Mutating an antibody against a DUF2158 protein

The starting design is an antibody Fv, a pair of heavy-chain and light-chain variable domains, and in the model it has no settled way of sitting on its target, a DUF2158 domain-containing protein from Pseudomonadota. The structures here, and every verdict on whether a mutation helps, hurts or preserves binding, are computed rather than measured.

The target: MSFQVGDVVQLNSGGPAMTVTHVGEKKFQHGGVAPIVACTWFEGTKLNKDTFKPEILSKVEKQA

The starting design: VH: QVQLVQSGAEVKKPGASVKVSCKASGYNFTDDAIEWVRQAPRQGLEWMGEIFPLKGITRLNQKFKDRVTMTRDTSTSTVYMELSSLRSEDTAVYYCARSYGYISGAYWGQGTLVTVSS VL: DIVMTQTPLSLSVTPGQPASISCRSSQSLENIYGFTRLYWYLHKPGQPPQLLIYEVSNRASGVPDRFSGSGSGTDFTLKISRVEAEDVGVYYCMQEGTSSETFGGGTKVEIK

Backbone model:
Amino acid sequence: MSFQVGDVVQLNSGGPAMTVTHVGEKKFQHGGVAPIVACTWFEGTKLNKDTFKPEILSKVEKQA
Amino acid sequence: QVQLVQSGAEVKKPGASVKVSCKASGYNFTDDAIEWVRQAPRQGLEWMGEIFPLKGITRLNQKFKDRVTMTRDTSTSTVYMELSSLRSEDTAVYYCARSYGYISGAYWGQGTLVTVSS
Amino acid sequence: DIVMTQTPLSLSVTPGQPASISCRSSQSLENIYGFTRLYWYLHKPGQPPQLLIYEVSNRASGVPDRFSGSGSGTDFTLKISRVEAEDVGVYYCMQEGTSSETFGGGTKVEIK
Repeated sequence: MSFQVGDVVQLNSGGPAMTVTHVGEKKFQHGGVAPIVACTWFEGTKLNKDTFKPEILSKVEKQA
Repeated sequence: QVQLVQSGAEVKKPGASVKVSCKASGYNFTDDAIEWVRQAPRQGLEWMGEIFPLKGITRLNQKFKDRVTMTRDTSTSTVYMELSSLRSEDTAVYYCARSYGYISGAYWGQGTLVTVSS
Repeated sequence: DIVMTQTPLSLSVTPGQPASISCRSSQSLENIYGFTRLYWYLHKPGQPPQLLIYEVSNRASGVPDRFSGSGSGTDFTLKISRVEAEDVGVYYCMQEGTSSETFGGGTKVEIK
């Protein structure tokens, strides 16, 4: 599954729609590299952000 | 080369507002968030918030939520931070900083001294 | 808000000797996906802050390998293997949470 900046996504377990702000890689202190997806979302008027593994995200299609 | 150039020092009276600008160059302006961090005299660094320039969406420190407004002008690649109802404790050097992808604070402006005095 | 506590408050180091700075958070910084957004910055006299370390242990571009970061959960350390004159300044840890960022109080490093 590949994501790009601007995609609207959701955790596979549910939760709010989120916007992808960055796609990249994270290096761990023990070595190794993992892909990451940074997202933002709202809780009411409060904007939050966090970093996620791509395999736990799914794209959300907008419906008219 | 990436540069963030901020507007010049300001002297304000209590109750006034200040608007500090941060002009970005050397990269695609809408790609990365720009955040604002201040340092009062003899104090540490304090995060004020950030703006995502593509759509102008902001993430703000609750301490400043009612007094700070962050905006951008994509035609000039400039972000603005406006702090209202100034108090003497708002005297500080205000920095803008650009993220690089998910990495916060990767590149910093030169800082803008704002002095609030009666 | 998450409180970030740095120790020591100041450090006076002979050139060429190691230095170690501790940062402790009031709650775990690791998210449930295994990512820890813990940063280290250096604020040299007369300059804006500069990024040294992101994500606990990753050196930013251009940062010498004498700087290393480590830790997990609530306890993090910045080490300088051999302090040089250009390393003088105030070092800050910072956590990037979901809704806000919080800096530690700073550790001043001086050469003696």

Residues are numbered sequentially along each chain, not by an antibody convention. Each design is built on, and compared with, the best so far, called the incumbent.

Mutating heavy-chain Ser104 to Glu and light-chain Arg37 to Asn yields a binder predicted to grip the target about as firmly as the starting design. These changes make CDR-H3 and CDR-L1 more negative, but neither design sits reliably enough for its contacts to be read. The starting design remains the incumbent.

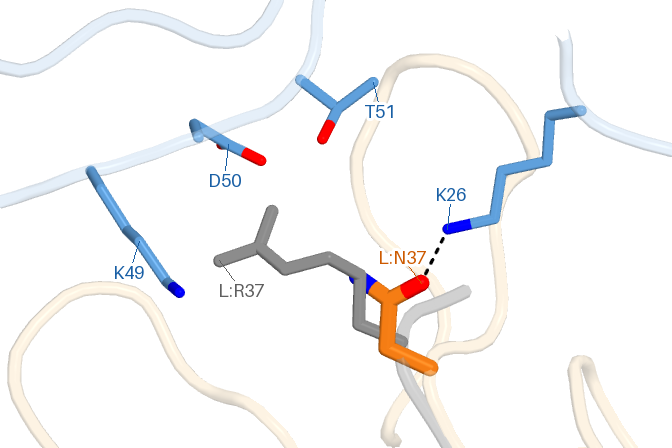
Light-chain Arg37 to Asn, with the old side chain in gray, the new one in orange, and target Lys26, Lys49, Asp50 and Thr51 in blue. Here and below, any dashes link polar atoms that lie close in one sampled model; the text counts only contacts that most of the models share.

Heavy-chain Tyr102 to His, in CDR-H3, seems inconsequential for predicted binding. The smaller, more polar ring leaves the antibody's placement uncertain, and it is not kept.

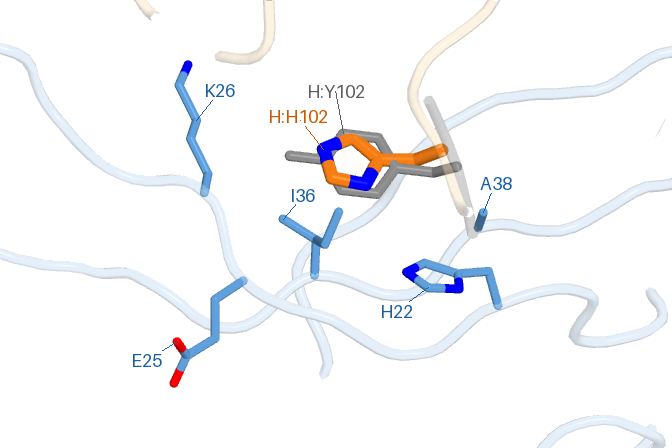
Heavy-chain Tyr102 to His, with target His22, Glu25, Lys26, Ile36 and Ala38.

The predicted affinity conferred by heavy-chain Ile57 to Leu exceeds that of the incumbent. The antibody now takes a definite position, with this CDR-H2 leucine against target Phe42 and Leu47. Leucine branches farther from the backbone than isoleucine, which may let it fit this hydrophobic patch better. This design becomes the incumbent.

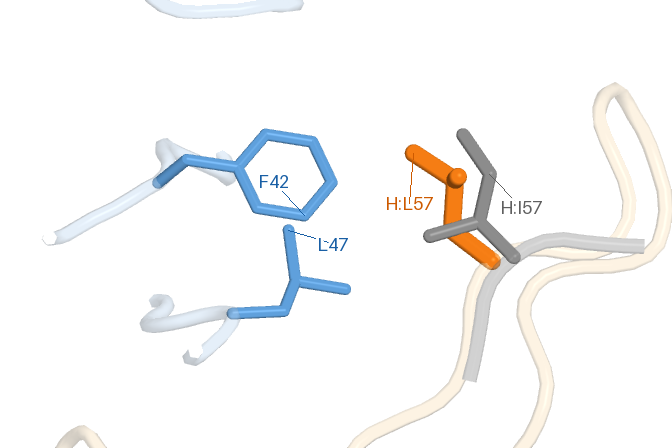
Heavy-chain Ile57 to Leu, with target Phe42 and Leu47.

With light-chain Thr98 to Ile, the modelled complex is likely no tighter or looser than the incumbent's. Either CDR-L3 residue rests on target Trp41 and Asp50, while isoleucine trades packing against Lys49 for Asn48. A backbone-to-backbone hydrogen bond with target Lys49 survives, which may explain the tolerance. Threonine stays.

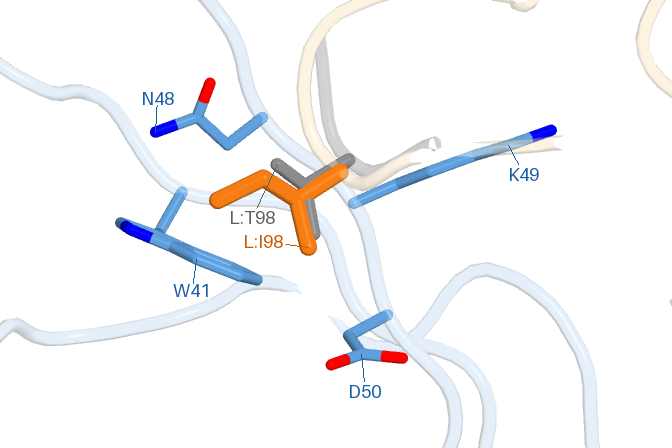
Light-chain Thr98 to Ile, with target Trp41, Asn48, Lys49 and Asp50.

Heavy-chain Glu50 to Gln with heavy-chain Gly101 to Leu gives a binder expected to hold the target far less firmly. In the incumbent, Glu50 forms a salt bridge with target Lys49, and Gly101 grazes target His22. After the mutations, no reliable placement remains. Lost charge pairing or added bulk could be responsible, and both changes are dropped.

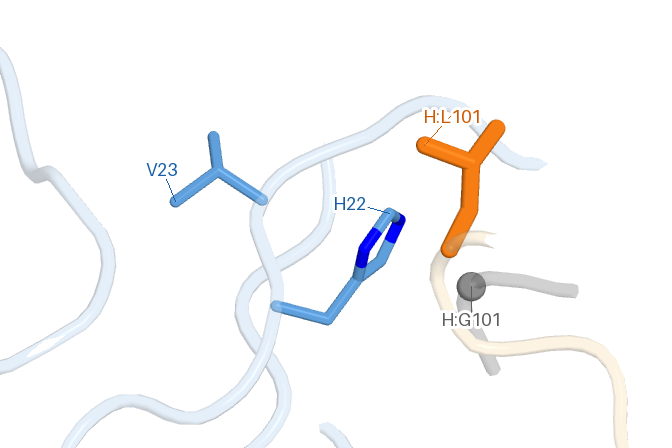
Heavy-chain Gly101 to Leu, with target His22 and Val23.

Together, heavy-chain Thr58 to Ala and light-chain Thr98 to Ile appear favorable to computed binding. Position 58 only brushes target Leu47, before and after. Ile98 keeps target Trp41, Asp50 and the backbone bond to Lys49. Since Ile98 alone made little difference, the gain presumably comes from Ala58 or the combination, though the contacts do not show how. Both carry forward.

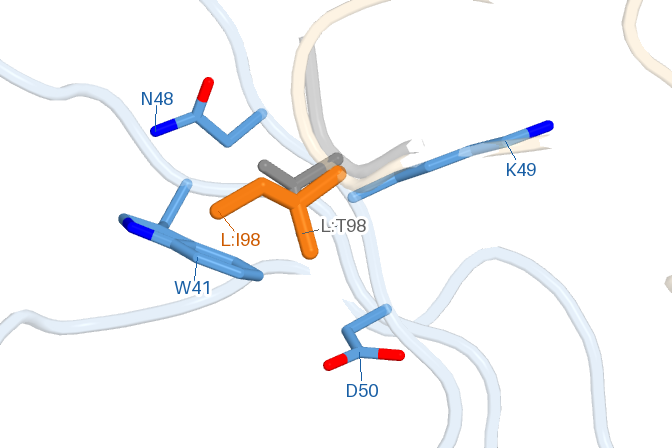
Light-chain Thr98 to Ile, shown beside target Trp41, Asn48, Lys49 and Asp50.

The modelled affinity with heavy-chain Gly101 to Tyr trails the incumbent's. The new ring lies against target His22, but neighboring heavy-chain Tyr102 loses that histidine and gains a hydrogen bond to the backbone of target Lys27. Light-chain Arg37 also loses its hydrogen bond to target Thr51. Bulk here seems to displace a useful neighbor, so glycine stays.

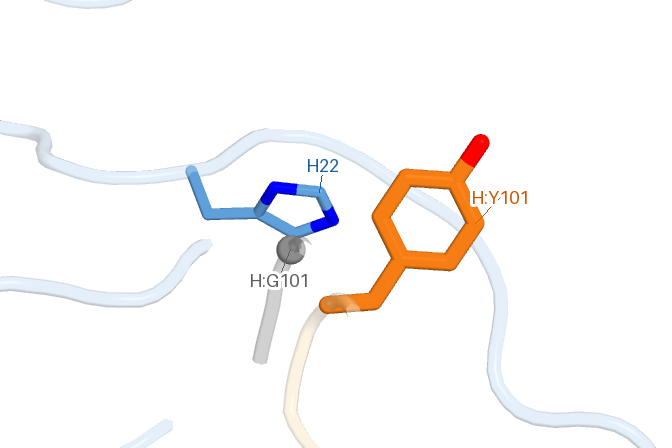
Heavy-chain Gly101 to Tyr, with target His22.

The complex bearing light-chain Ser57 to Thr and light-chain Ser99 to Tyr is predicted to be looser. Thr57, in CDR-L2, makes fuller contact with target Gln29 than serine did, and Tyr99 reaches target Asn48 while keeping Lys46. These added contacts do not explain the decline, and neither mutation is retained.

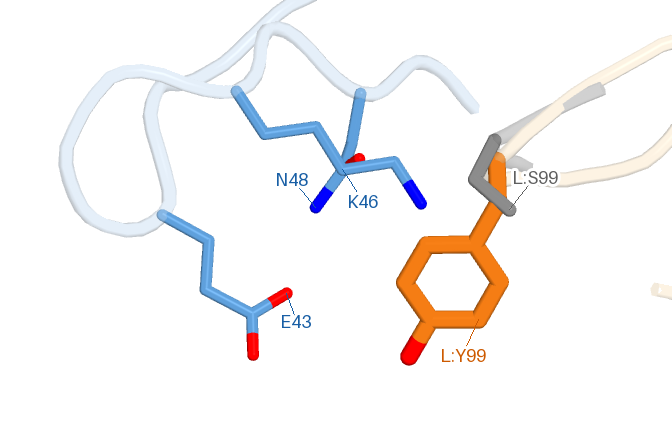
Light-chain Ser99 to Tyr, with target Glu43, Lys46 and Asn48.

Heavy-chain Phe52 to His yields a weaker predicted grip than the incumbent's. The CDR-H2 phenylalanine spans target Thr21, Thr40 and Leu47, whereas histidine holds only Thr21. A smaller, polar ring probably covers these methyl-bearing side chains less well. Phenylalanine remains.

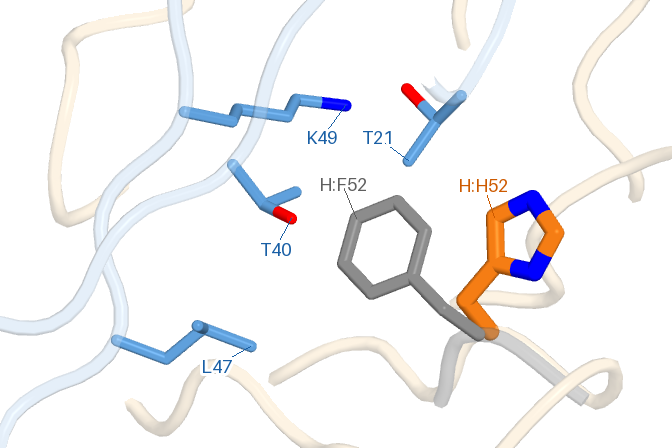
Heavy-chain Phe52 to His, with target Thr21, Thr40, Leu47 and Lys49.

Placed in the incumbent, heavy-chain Arg59 to Tyr and light-chain Ser99 to Pro look highly unfavorable to modelled binding. Arg59 lay along target Leu47, Asn48 and Lys49, despite sharing the lysine's charge, and Ser99 met target Lys46. The mutant finds no dependable position. Tyrosine may be a poor substitute for the flexible arginine, or proline may distort CDR-L3 beside its backbone bond to the target. Both are discarded.

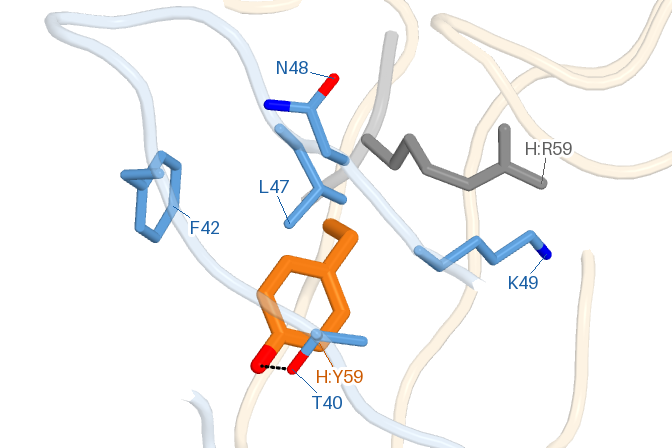
Heavy-chain Arg59 to Tyr, with target Thr40, Phe42, Leu47, Asn48 and Lys49.

The expected affinity with heavy-chain Lys55 to Asp and heavy-chain Tyr102 to Phe surpasses the incumbent's. Lys55 skimmed target Thr19, and Asp55 makes no lasting contact. Tyr102 touched target His22, Lys26 and Ile36; Phe102 gives up Lys26 but adds Val23, Gly24, Val37, Ala38 and Thr51. Light-chain Arg37 loses its hydrogen bond to that threonine. Shedding the hydroxyl may let the ring settle deeper, although the charge reversal could also contribute. Both mutations join the incumbent.

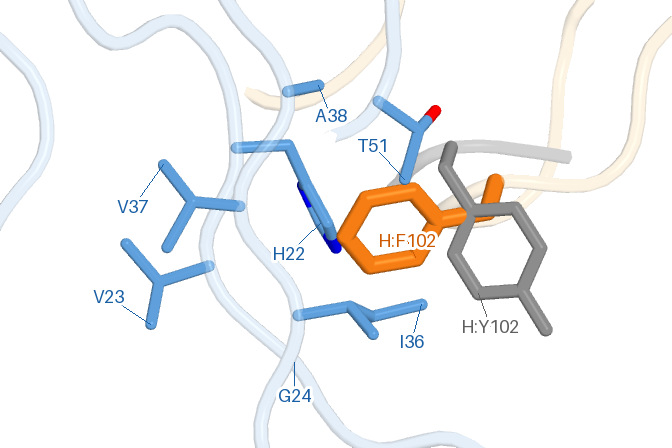
Heavy-chain Tyr102 to Phe, with target His22, Val23, Gly24, Ile36, Val37, Ala38 and Thr51.

With light-chain Arg37 to Ser, the computed complex is likely tighter. Arginine's salt bridge to target Asp50 disappears, as does light-chain Asn31's hydrogen bond to the same aspartate, and serine scarcely reaches target Lys26. Meanwhile, heavy-chain Leu57 regains contact with target Leu47, and heavy-chain Phe102 exchanges target Val23 and Val37 for Glu25 and Lys26. Removing the long side chain may let the surfaces seat better. Serine is kept.

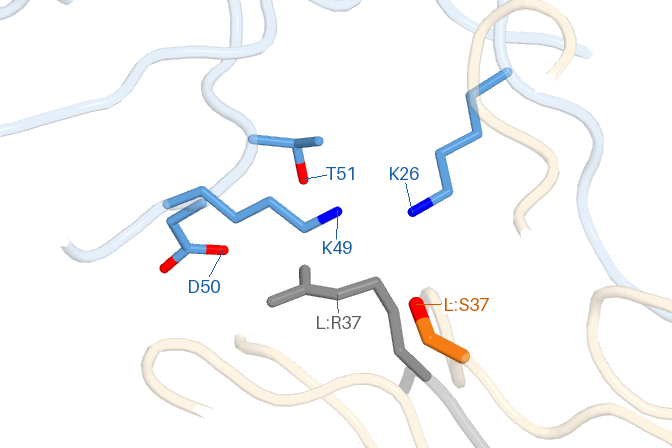
Light-chain Arg37 to Ser, with target Lys26, Lys49, Asp50 and Thr51.

Heavy-chain Phe102 to Pro with light-chain Ser37 to Arg produces a binder predicted to grip far less firmly. Proline retains only target His22 and Ile36 from the ring's broad footprint. Arginine restores the salt bridge to target Asp50, and other contacts shift: light-chain Glu55 pairs with target Lys26, while light-chain Tyr33 leaves target Lys53. Arginine has already fared worse than serine, and losing the ring plausibly adds to the cost. The incumbent stands.

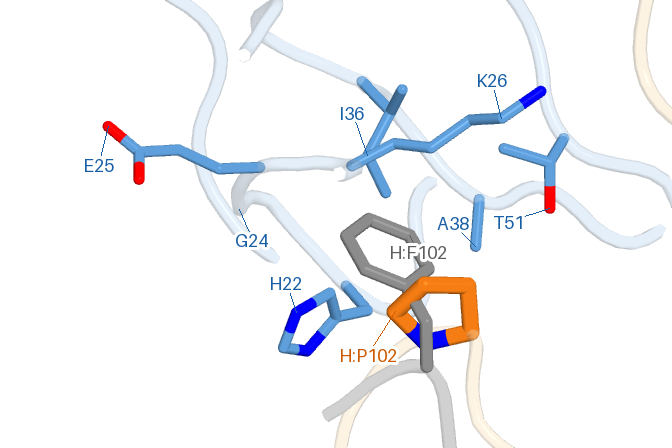
Heavy-chain Phe102 to Pro, with target His22, Gly24, Glu25, Lys26, Ile36, Ala38 and Thr51.

Heavy-chain Leu57 to Ile plus light-chain Gly34 to Pro seems very damaging to predicted binding. The antibody sits differently, with residue 57 moving from target Phe42 and Leu47 to His22, and residue 34 losing its faint touch on target Phe28. This fits the earlier preference for leucine, but proline may also strain CDR-L1. Neither is adopted.

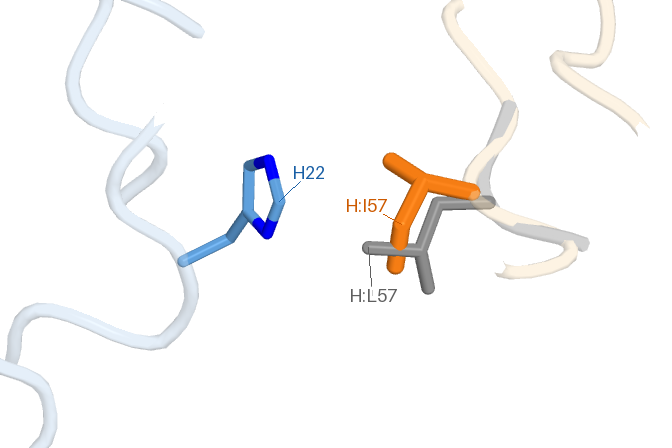
Heavy-chain Leu57 to Ile near target His22, with the old binder laid onto the new pose.

The computed affinity with heavy-chain Ala58 to Thr and heavy-chain Gly101 to Asp falls far short of the incumbent's. The antibody again changes position, and the glancing contacts of Ala58 with target Leu47 and Gly101 with target His22 vanish. Position 101 may have little room for any side chain, though this pair cannot isolate that effect. Both are rejected.

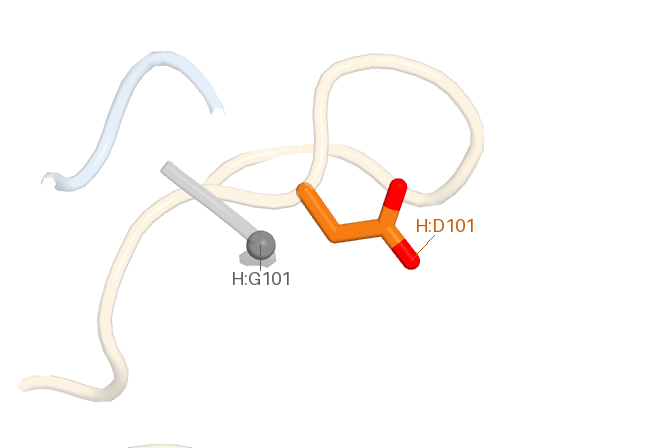
Heavy-chain Gly101 to Asp, with the old binder laid onto the new pose and no target residue close enough to draw.

The best design overall carries heavy-chain Lys55 to Asp, Ile57 to Leu, Thr58 to Ala and Tyr102 to Phe, with light-chain Arg37 to Ser and Thr98 to Ile. It is predicted to bind far better than the start, with moderate confidence in the modelled interface.

Its sequence: VH: QVQLVQSGAEVKKPGASVKVSCKASGYNFTDDAIEWVRQAPRQGLEWMGEIFPLDGLARLNQKFKDRVTMTRDTSTSTVYMELSSLRSEDTAVYYCARSYGFISGAYWGQGTLVTVSS VL: DIVMTQTPLSLSVTPGQPASISCRSSQSLENIYGFTSLYWYLHKPGQPPQLLIYEVSNRASGVPDRFSGSGSGTDFTLKISRVEAEDVGVYYCMQEGISSETFGGGTKVEIK

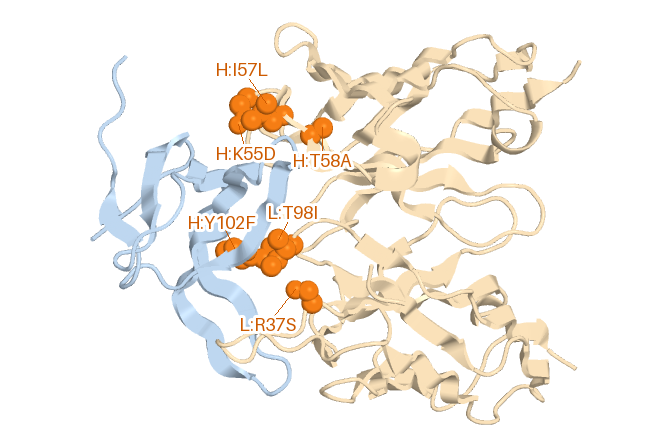
The whole final complex, with the target pale blue, the binder pale orange, and side chains that differ from the start as orange spheres.

Against this target, the predictions favor hydrophobic heavy-chain side chains of particular shapes: Phe52 over target Thr21, Thr40 and Leu47, Leu57 against target Phe42 and Leu47, and probably Phe102 across target His22, Ile36 and Ala38. They retain two acidic partners for target Lys49, heavy-chain Glu50 and light-chain Glu96, with heavy-chain Arg59 alongside and a backbone bond from light-chain position 98, where threonine or isoleucine serves. Light-chain Tyr33 and Phe35 add aromatic packing, while CDR-L2 hydrogen-bonds to the backbone of target Phe28 and Gln29.

The predictions also prefer small residues in places: glycine at heavy-chain 101, and serine over arginine at light-chain 37, even at the cost of a salt bridge. They disfavor histidine at heavy-chain 52 and isoleucine at heavy-chain 57. New prolines in the contacting loops and a neutral residue at heavy-chain 50 also look worth avoiding, though those were tried only alongside other mutations.